Q: What surface of the target does this binder cover? The target is phospholipase A2 from Pocillopora, and the design is a 72-residue minibinder.

Target sequence: MKMCVWLLIALAITPKGGESSPPMGKKLHNYIEEKDSTRDEQDNLVTRKERNVGQFGAMIACEVKDLRSSVLNGYGCFCGLGGKGKPLDDIDLCCYVHDNCYGDIQRTKICGPDPNAVYYVTYRTQGCSGCRGYHFLWFLGYGNSKCQKKLCECDGVAARCFKSHFSKLQDRYINYDKSKC

Starting binder: MDQEDLDDALADEAIRLIKQGDSERAIEFVDQMSPEGQKEFFHMGLFFGEPRYLPVMRRIAAANDDPDLNIL

This is the structural model for those sequences.
């Protein structure tokens, strides 16, 4: 008897899961646009950065076709955030070249004045690691801008570089202590 | 909005839900992607190595007859 009130309170608490499924078709399109416009700017930026890194990662996983492709995050001196010293092997060299490719985009400002654009710009691919071409109506969704195309090419070259060298993966460089660089 | 733009928006929502621990709702968004969008999402999850992506990745593999997805 003493638990009846507690049980009623527990039953009155409903999960905050939102809707059971998104709407279909044209209503889904409107739902997504409404959700996107109502989210705060910081939340959208975090998601864009994750999808940008995810887009590069998808190229790598598609080319390498190996469960261990995720170990490239934090491999050697240049795979991941930042980098200094010398590349430790051919895989780390792929990352070194990729870091320089991003540096070239930042120096030439082909993606505008914000150097962080390389971390949130997304692009249109073709196959595992290919890139759609430049289109002058890119702002209407056709092809890529010059910025998007160059960024996509940086990522695609790196993904194919990883494919070529993945059999030479060295476990001692996985999660490498970058203070040793 | 074309299918590629819709796939991008669906992916953004699925990522937010996975980060919140709601992989079952994320599946509902991913189910509406094109096969190409689903394959990209699968490979992204594989690369991240984050366990919260596994339910979505298994759903994508089950929904597609693509040998590239038979690595889980």
């Amino acid at each position: 008897m003493k638990m009846c009130v507690w049980l009623l309170i527990a039953l009155a608490i409903t999960p905050k899961g939102g809707e059971s499924s998104p709407p279909m078709g044209k209503k889904l399109h409107n739902y997504i646009e409404e959700k996107d416009s109502t989210r705060d700017e910081q939340d959208n930026l975090v998601t864009r950065k994750e999808r940008n890194v995810g887009q590069f990662g998808a190229m790598i996983a598609c080319e390498v076709k190996d469960l261990r492709s995720s170990v490239l995050n934090g491999y050697g001196c240049f795979c991941g955030l930042g980098g200094k010293g010398k590349p430790l092997d051919d895989i780390d060299l792929c990352c070194y070249v990729h870091d320089n490719c991003y540096g070239d985009i930042q120096r030439t400002k082909i993606c505008g004045p914000d150097p962080n654009a390389v971390y949130y710009v997304t692009y249109r691919t073709q196959g595992c690691s290919g890139c759609r071409g430049y289109h002058f109506l890119w702002f209407l969704g056709y092809g890529n801008s010059k910025c998007q195309k160059k960024l996509c090419e940086c990522d695609g070259v790196a993904a194919r570089c990883f494919k070529s060298h993945f059999s030479k993966l060295q476990d001692r460089y996985i999660n490498y202590d970058k203070s040793k660089c | 909005m074309d299918q590629e733009d819709l796939d991008d928006a669906l992916a953004d929502e699925a990522i937010r839900l996975i980060k919140q621990g709601d992989s079952e709702r994320a599946i509902e968004f991913v189910d509406q992607m094109s096969p190409e969008g689903q394959k990209e999402f699968f490979h992204m999850g594989l690369f991240f190595g984050e366990p919260r992506y596994l339910p979505v990745m298994r759903r994508i593999a089950a929904a597609n007859d693509d040998p590239d997805l038979n690595i889980l």

A: A mostly helical one. Binder helix 1 lies along a charged, arginine-rich stretch, while helix 3 covers a patch of small and nonpolar residues. All structures and outcomes here are computed, not measured. Each variant is compared with the reference, the best design so far.

Q: Binder F48, in helix 3, rests on target E50, V53 and G54. Does F48Y leave binding unchanged?

A: No, predicted binding goes down. The tyrosine hydrogen-bonds to the target's G54 backbone and lies against I9, A12 and I13 instead. Accommodating the hydroxyl may pull the ring from its seat.

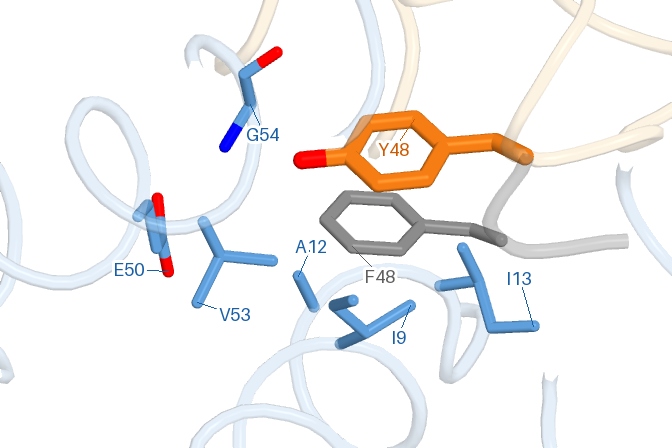
F48Y near target I9, A12, I13, V53 and G54, with the old side chain gray, the new one orange and target residues blue. Throughout, dashed lines are the polar contacts of just the one model drawn; some don't hold up in repeat predictions, and the text doesn't count them.

Q: Binder E4 touches target R124 and pairs with R132, while binder Y53 hydrogen-bonds to target E50. How does predicted affinity change with E4H+Y53E?

A: It falls. No reliable pose emerges, so contacts cannot explain why. Removing an acid near arginines, or adding one near a glutamate, could each be costly.

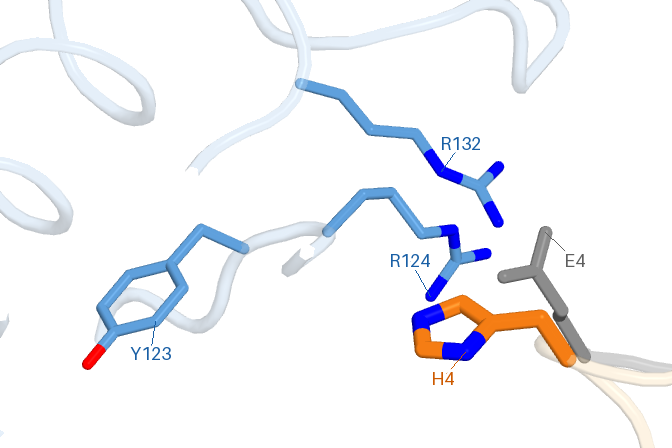
E4H, laid onto the reference's pose, beside target Y123, R124 and R132.

Q: Binder R16 pairs with target D43 and hydrogen-bonds to N44 and T47, but sits near the like-charged R39. Does R16Y give the target a stronger partner?

A: No, a roughly equivalent one is predicted. The pose shifts, the tyrosine leans on target R39 and D43, and binder D12 gains a salt bridge to target R48. That gain and reduced repulsion may offset the lost bonds.

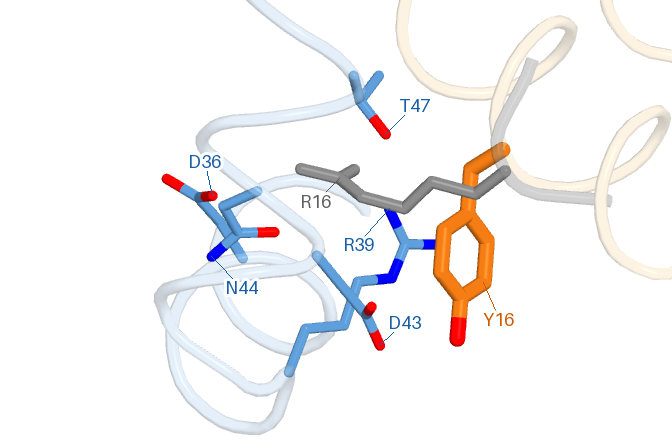
R16Y among target R39, D43, N44 and T47.

Q: Binder H43 lies over target A58, A61 and C62. Does H43F damage the interface?

A: No, it is predicted to benefit binding, and this variant becomes the reference. Phenylalanine touches the same residues. That nonpolar patch probably suits it better than histidine, whose ring nitrogens are costly to bury without hydrogen bonds.

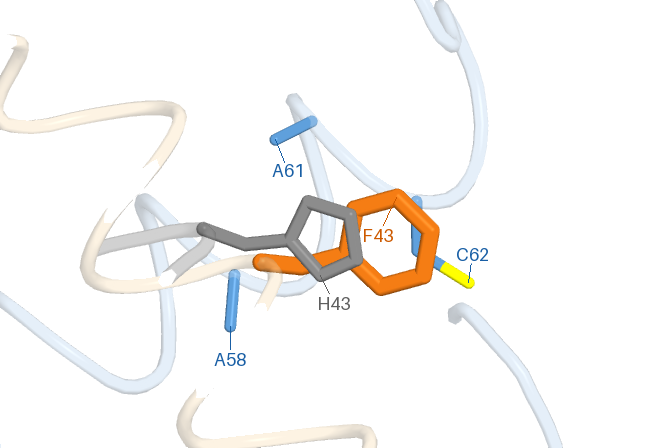
H43F against target A58, A61 and C62.

Q: Binder Q20 touches target G18 and E19, hydrogen-bonding to the latter's backbone. Is binding the same with Q20R?

A: Yes, about the same in the prediction, so the reference stays. Arginine keeps those contacts and reaches target G17. It forms no salt bridge, which may be why the charge adds little.

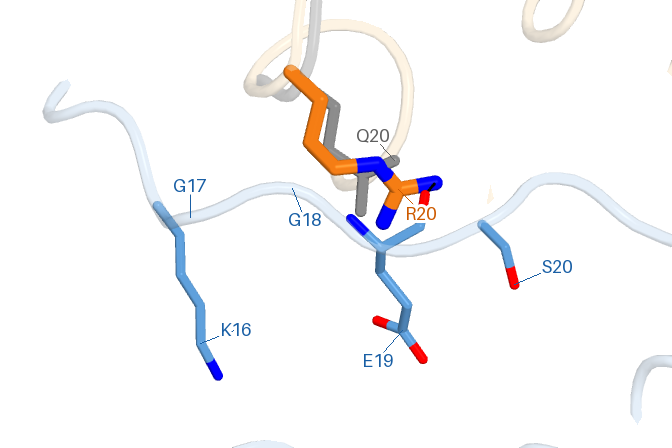
Q20R alongside target G17, G18 and E19.

Q: Binder E4 now pairs with target R124 and R132, and binder K19 with target E50. What does E4D+K19R do to affinity?

A: Predicted affinity rises, and both substitutions join the reference. Binder D4 keeps the bridge to target R132 but loses that to R124. Binder R19 holds target E50 while adding a bridge to D43 and a hydrogen bond to T47. Arginine's broad charged head plausibly helps, though this pair alone cannot assign credit.

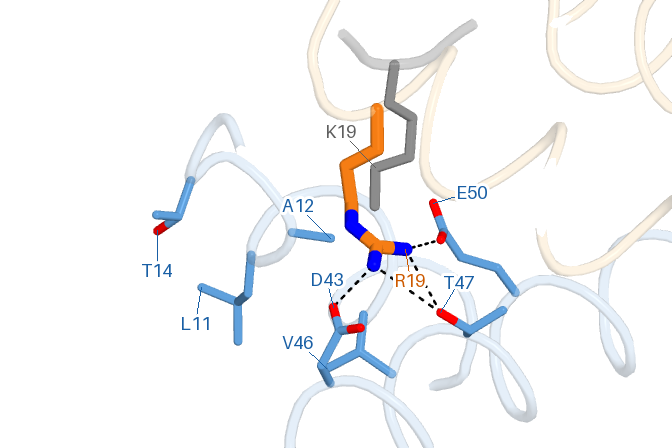
K19R near target D43, T47 and E50.

Q: Binder A11 sits against target R51, and binder Q20 now against target P15 and K16. Would A11G+Q20M make a stronger partner?

A: No, a far weaker one is predicted. Glycine has no lasting target contact, and methionine moves to target E19 and S20. Glycine may also loosen helix 1, but either substitution could be responsible.

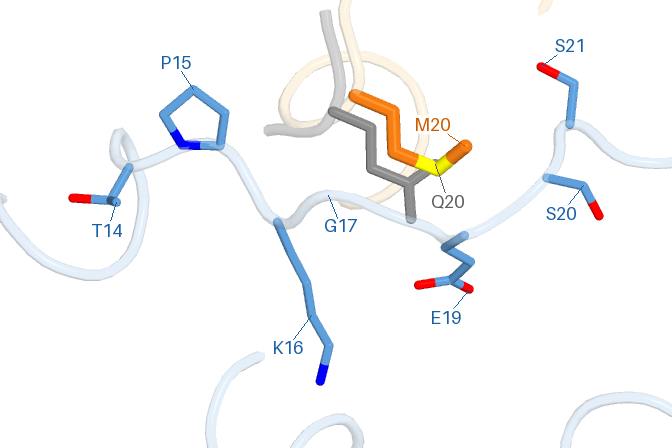
Q20M near target P15, K16, E19 and S20.

Q: Binder F47 nestles among target W6, G57, I60, S69 and S70, and binder A11 still meets target R51. Does A11R+F47P harm the interface?

A: Yes, predicted binding suffers greatly, and there is no dependable pose to inspect. Proline removes an aromatic ring and could distort helix 3, while the arginine might repel target R51.

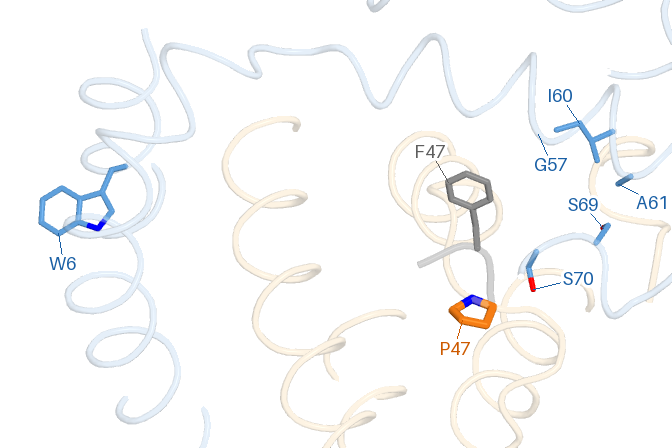
F47P with target W6, G57, I60, S69 and S70.

Q: Binder E13 pairs with target R39 near the like-charged D36, and binder F48 touches target I9, V53 and G54. Does E13H+F48W leave binding as it is?

A: No, modelled binding drops sharply. Histidine makes no steady contact, while tryptophan covers target A12, I13, V53 and G54. The lost salt bridge and the bulkier ring are both plausible causes.

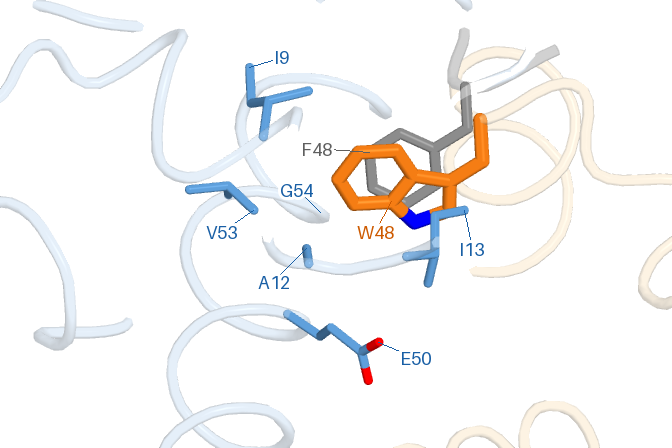
F48W beside target I9, A12, I13, V53 and G54.

Q: Binder A9 meets target I32, and binder L46 meets target A61 and L67. Describe the change in predicted affinity with A9I+L46V.

A: It rises, making this the reference. Both positions keep their partners, so the contacts offer no clear explanation. Isoleucine may fill more space against target I32, but its effect cannot be separated from valine's.

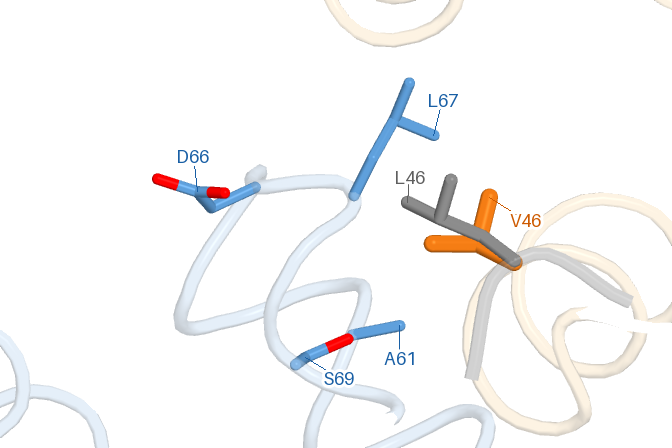
L46V next to target A61 and L67.

Q: Binder L6 only grazes target L28. Could you check whether L6M makes a stronger partner than the reference?

A: It is predicted to make an equivalent one, and is not kept. Methionine settles against target L28, but binder D8 loses a backbone hydrogen bond with target R51, perhaps cancelling the gain.

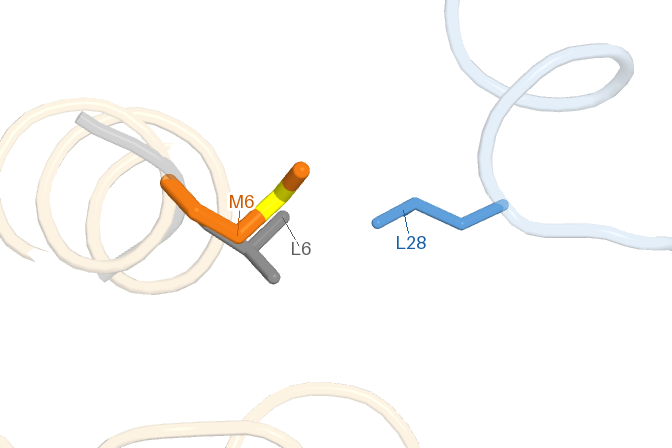
L6M beside target L28.

Q: Binder D4 touches target R124 and pairs with R132, while binder R25 brushes target S21 and P22. Is D4S+R25Y damaging?

A: Yes, binding is expected to suffer. Serine stays against target R124 but loses the salt bridge, and tyrosine spreads over target S21, P22, P23 and Y31. The lost charge pair may outweigh the added packing, though neither substitution is isolated.

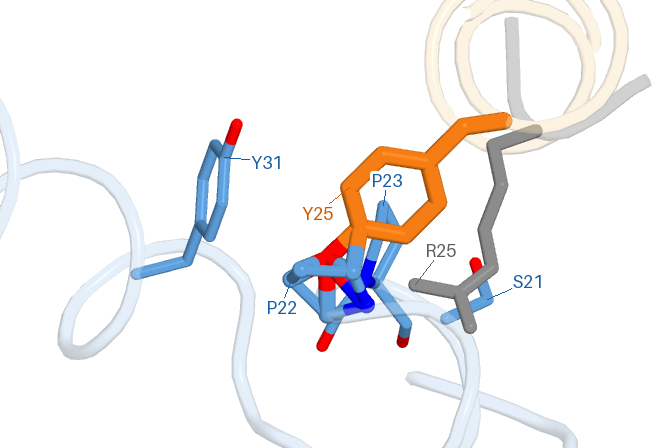
R25Y by target S21, P22, P23 and Y31.

Q: Binder R19 links target D43, T47 and E50. Is binding unchanged by R19W?

A: No, predicted binding goes far down. Tryptophan gives up those bonds to lie against target I13 and P15, and binder I15 loses touch with target E50 and R51. This acidic site appears to need a positive partner.

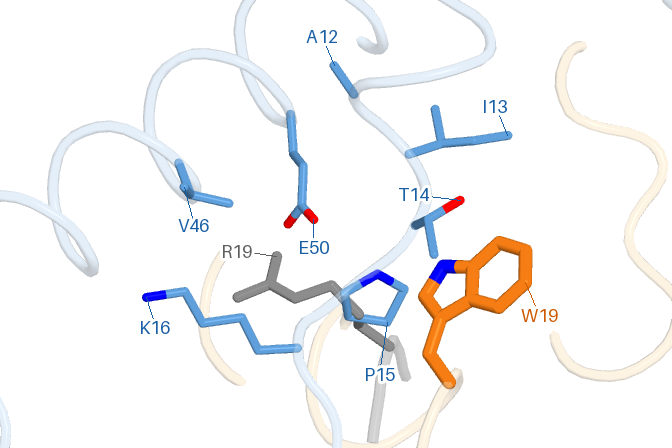
R19W near target I13, P15 and E50.

Q: How does affinity respond to R19K, at that same position?

A: Predicted affinity falls. Lysine pairs with target E50 but misses D43 and T47. This isolates the earlier K19R substitution and suggests that arginine's ability to bond in several directions matters beyond its charge.

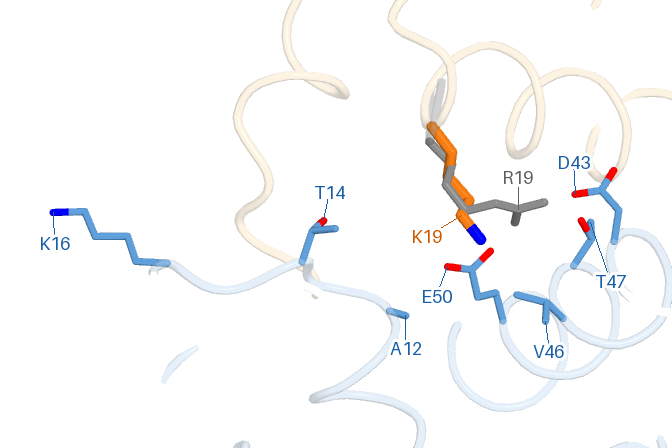
R19K with target D43, T47 and E50.

Q: Binder E13 now rests on target Y31 and pairs with R39. Does the target get a stronger partner from E13W?

A: No, a much weaker one in the prediction. Tryptophan contacts target I32, K35 and R39, but the salt bridge is gone, as is binder R16's hydrogen bond to target N44. Bulk seems a poor replacement for charge here.

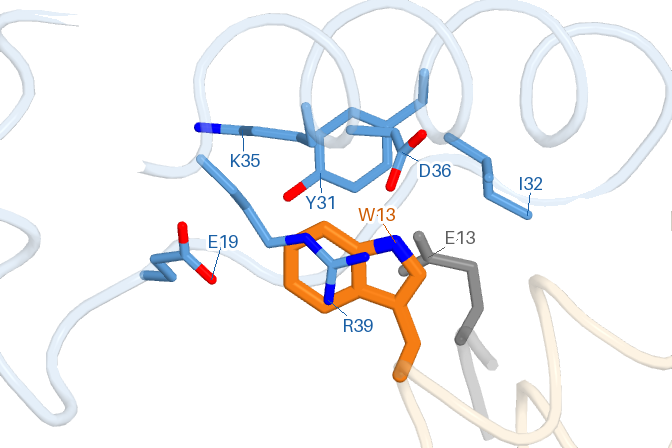
E13W among target Y31, I32, K35 and R39.

Q: Binder I15 lies against target E50 and R51, and binder E13 still holds target R39. Would E13V+I15H hurt the interface?

A: Yes, computed binding suffers badly. The pose shifts, valine finds no stable contact, and histidine only skims target E50. Losing both the salt bridge and the packing probably unsettles helix 1, though the share of each is unknown.

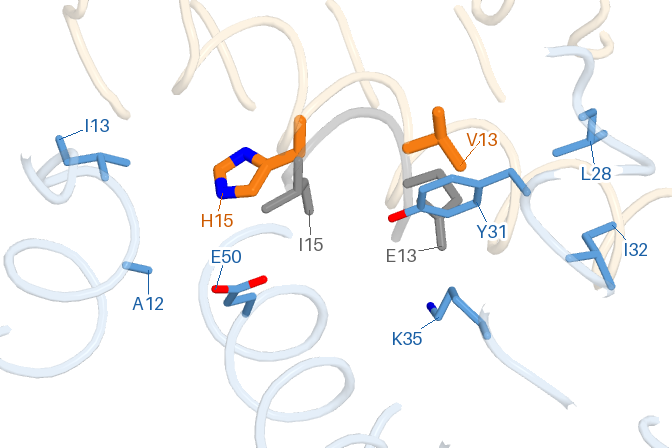
E13V+I15H with target Y31, I32, K35 and E50.

Q: Which design comes out best overall?

A: The one carrying E4D+A9I+K19R+H43F+L46V, predicted to bind far better than the start, with a confidently modelled interface.

Its sequence: MDQDDLDDILADEAIRLIRQGDSERAIEFVDQMSPEGQKEFFFMGVFFGEPRYLPVMRRIAAANDDPDLNIL

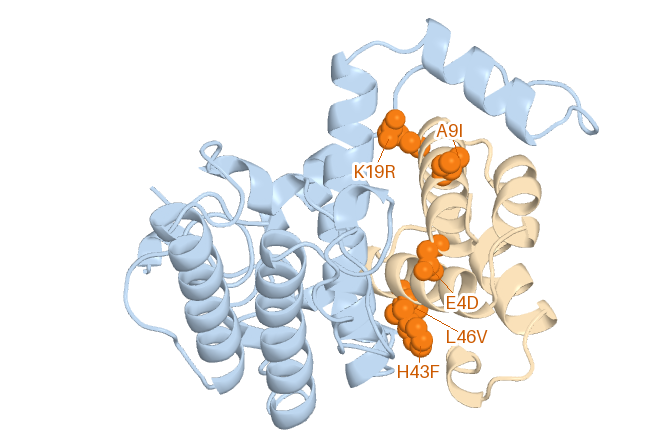
The whole final complex, with the target pale blue, the binder pale orange and side chains that differ from the start as orange spheres.

Q: What does this target want from a binder?

A: The predictions favor matched charges along helix 1, most clearly arginine at binder position 19 for target D43, T47 and E50, and glutamate at binder position 13 for target R39. Binder D4, D5, D8 and D12 meet further target arginines. On helix 3 they favor nonpolar side chains: phenylalanine at 43 over target A58, A61 and C62, with binder F47 and F48 covering target G57 and G54. Binder I9 and V46 are supported only as a pair, while positions 6, 16 and 20 each tolerate a substitution without gain.

They argue against replacing the charges at binder positions 13 and 19 with bulky rings, or adding a hydroxyl at 48. Less certainly, because the evidence comes from paired substitutions, they disfavor removing the acid at 4 and putting glycine or proline into the contacting helices.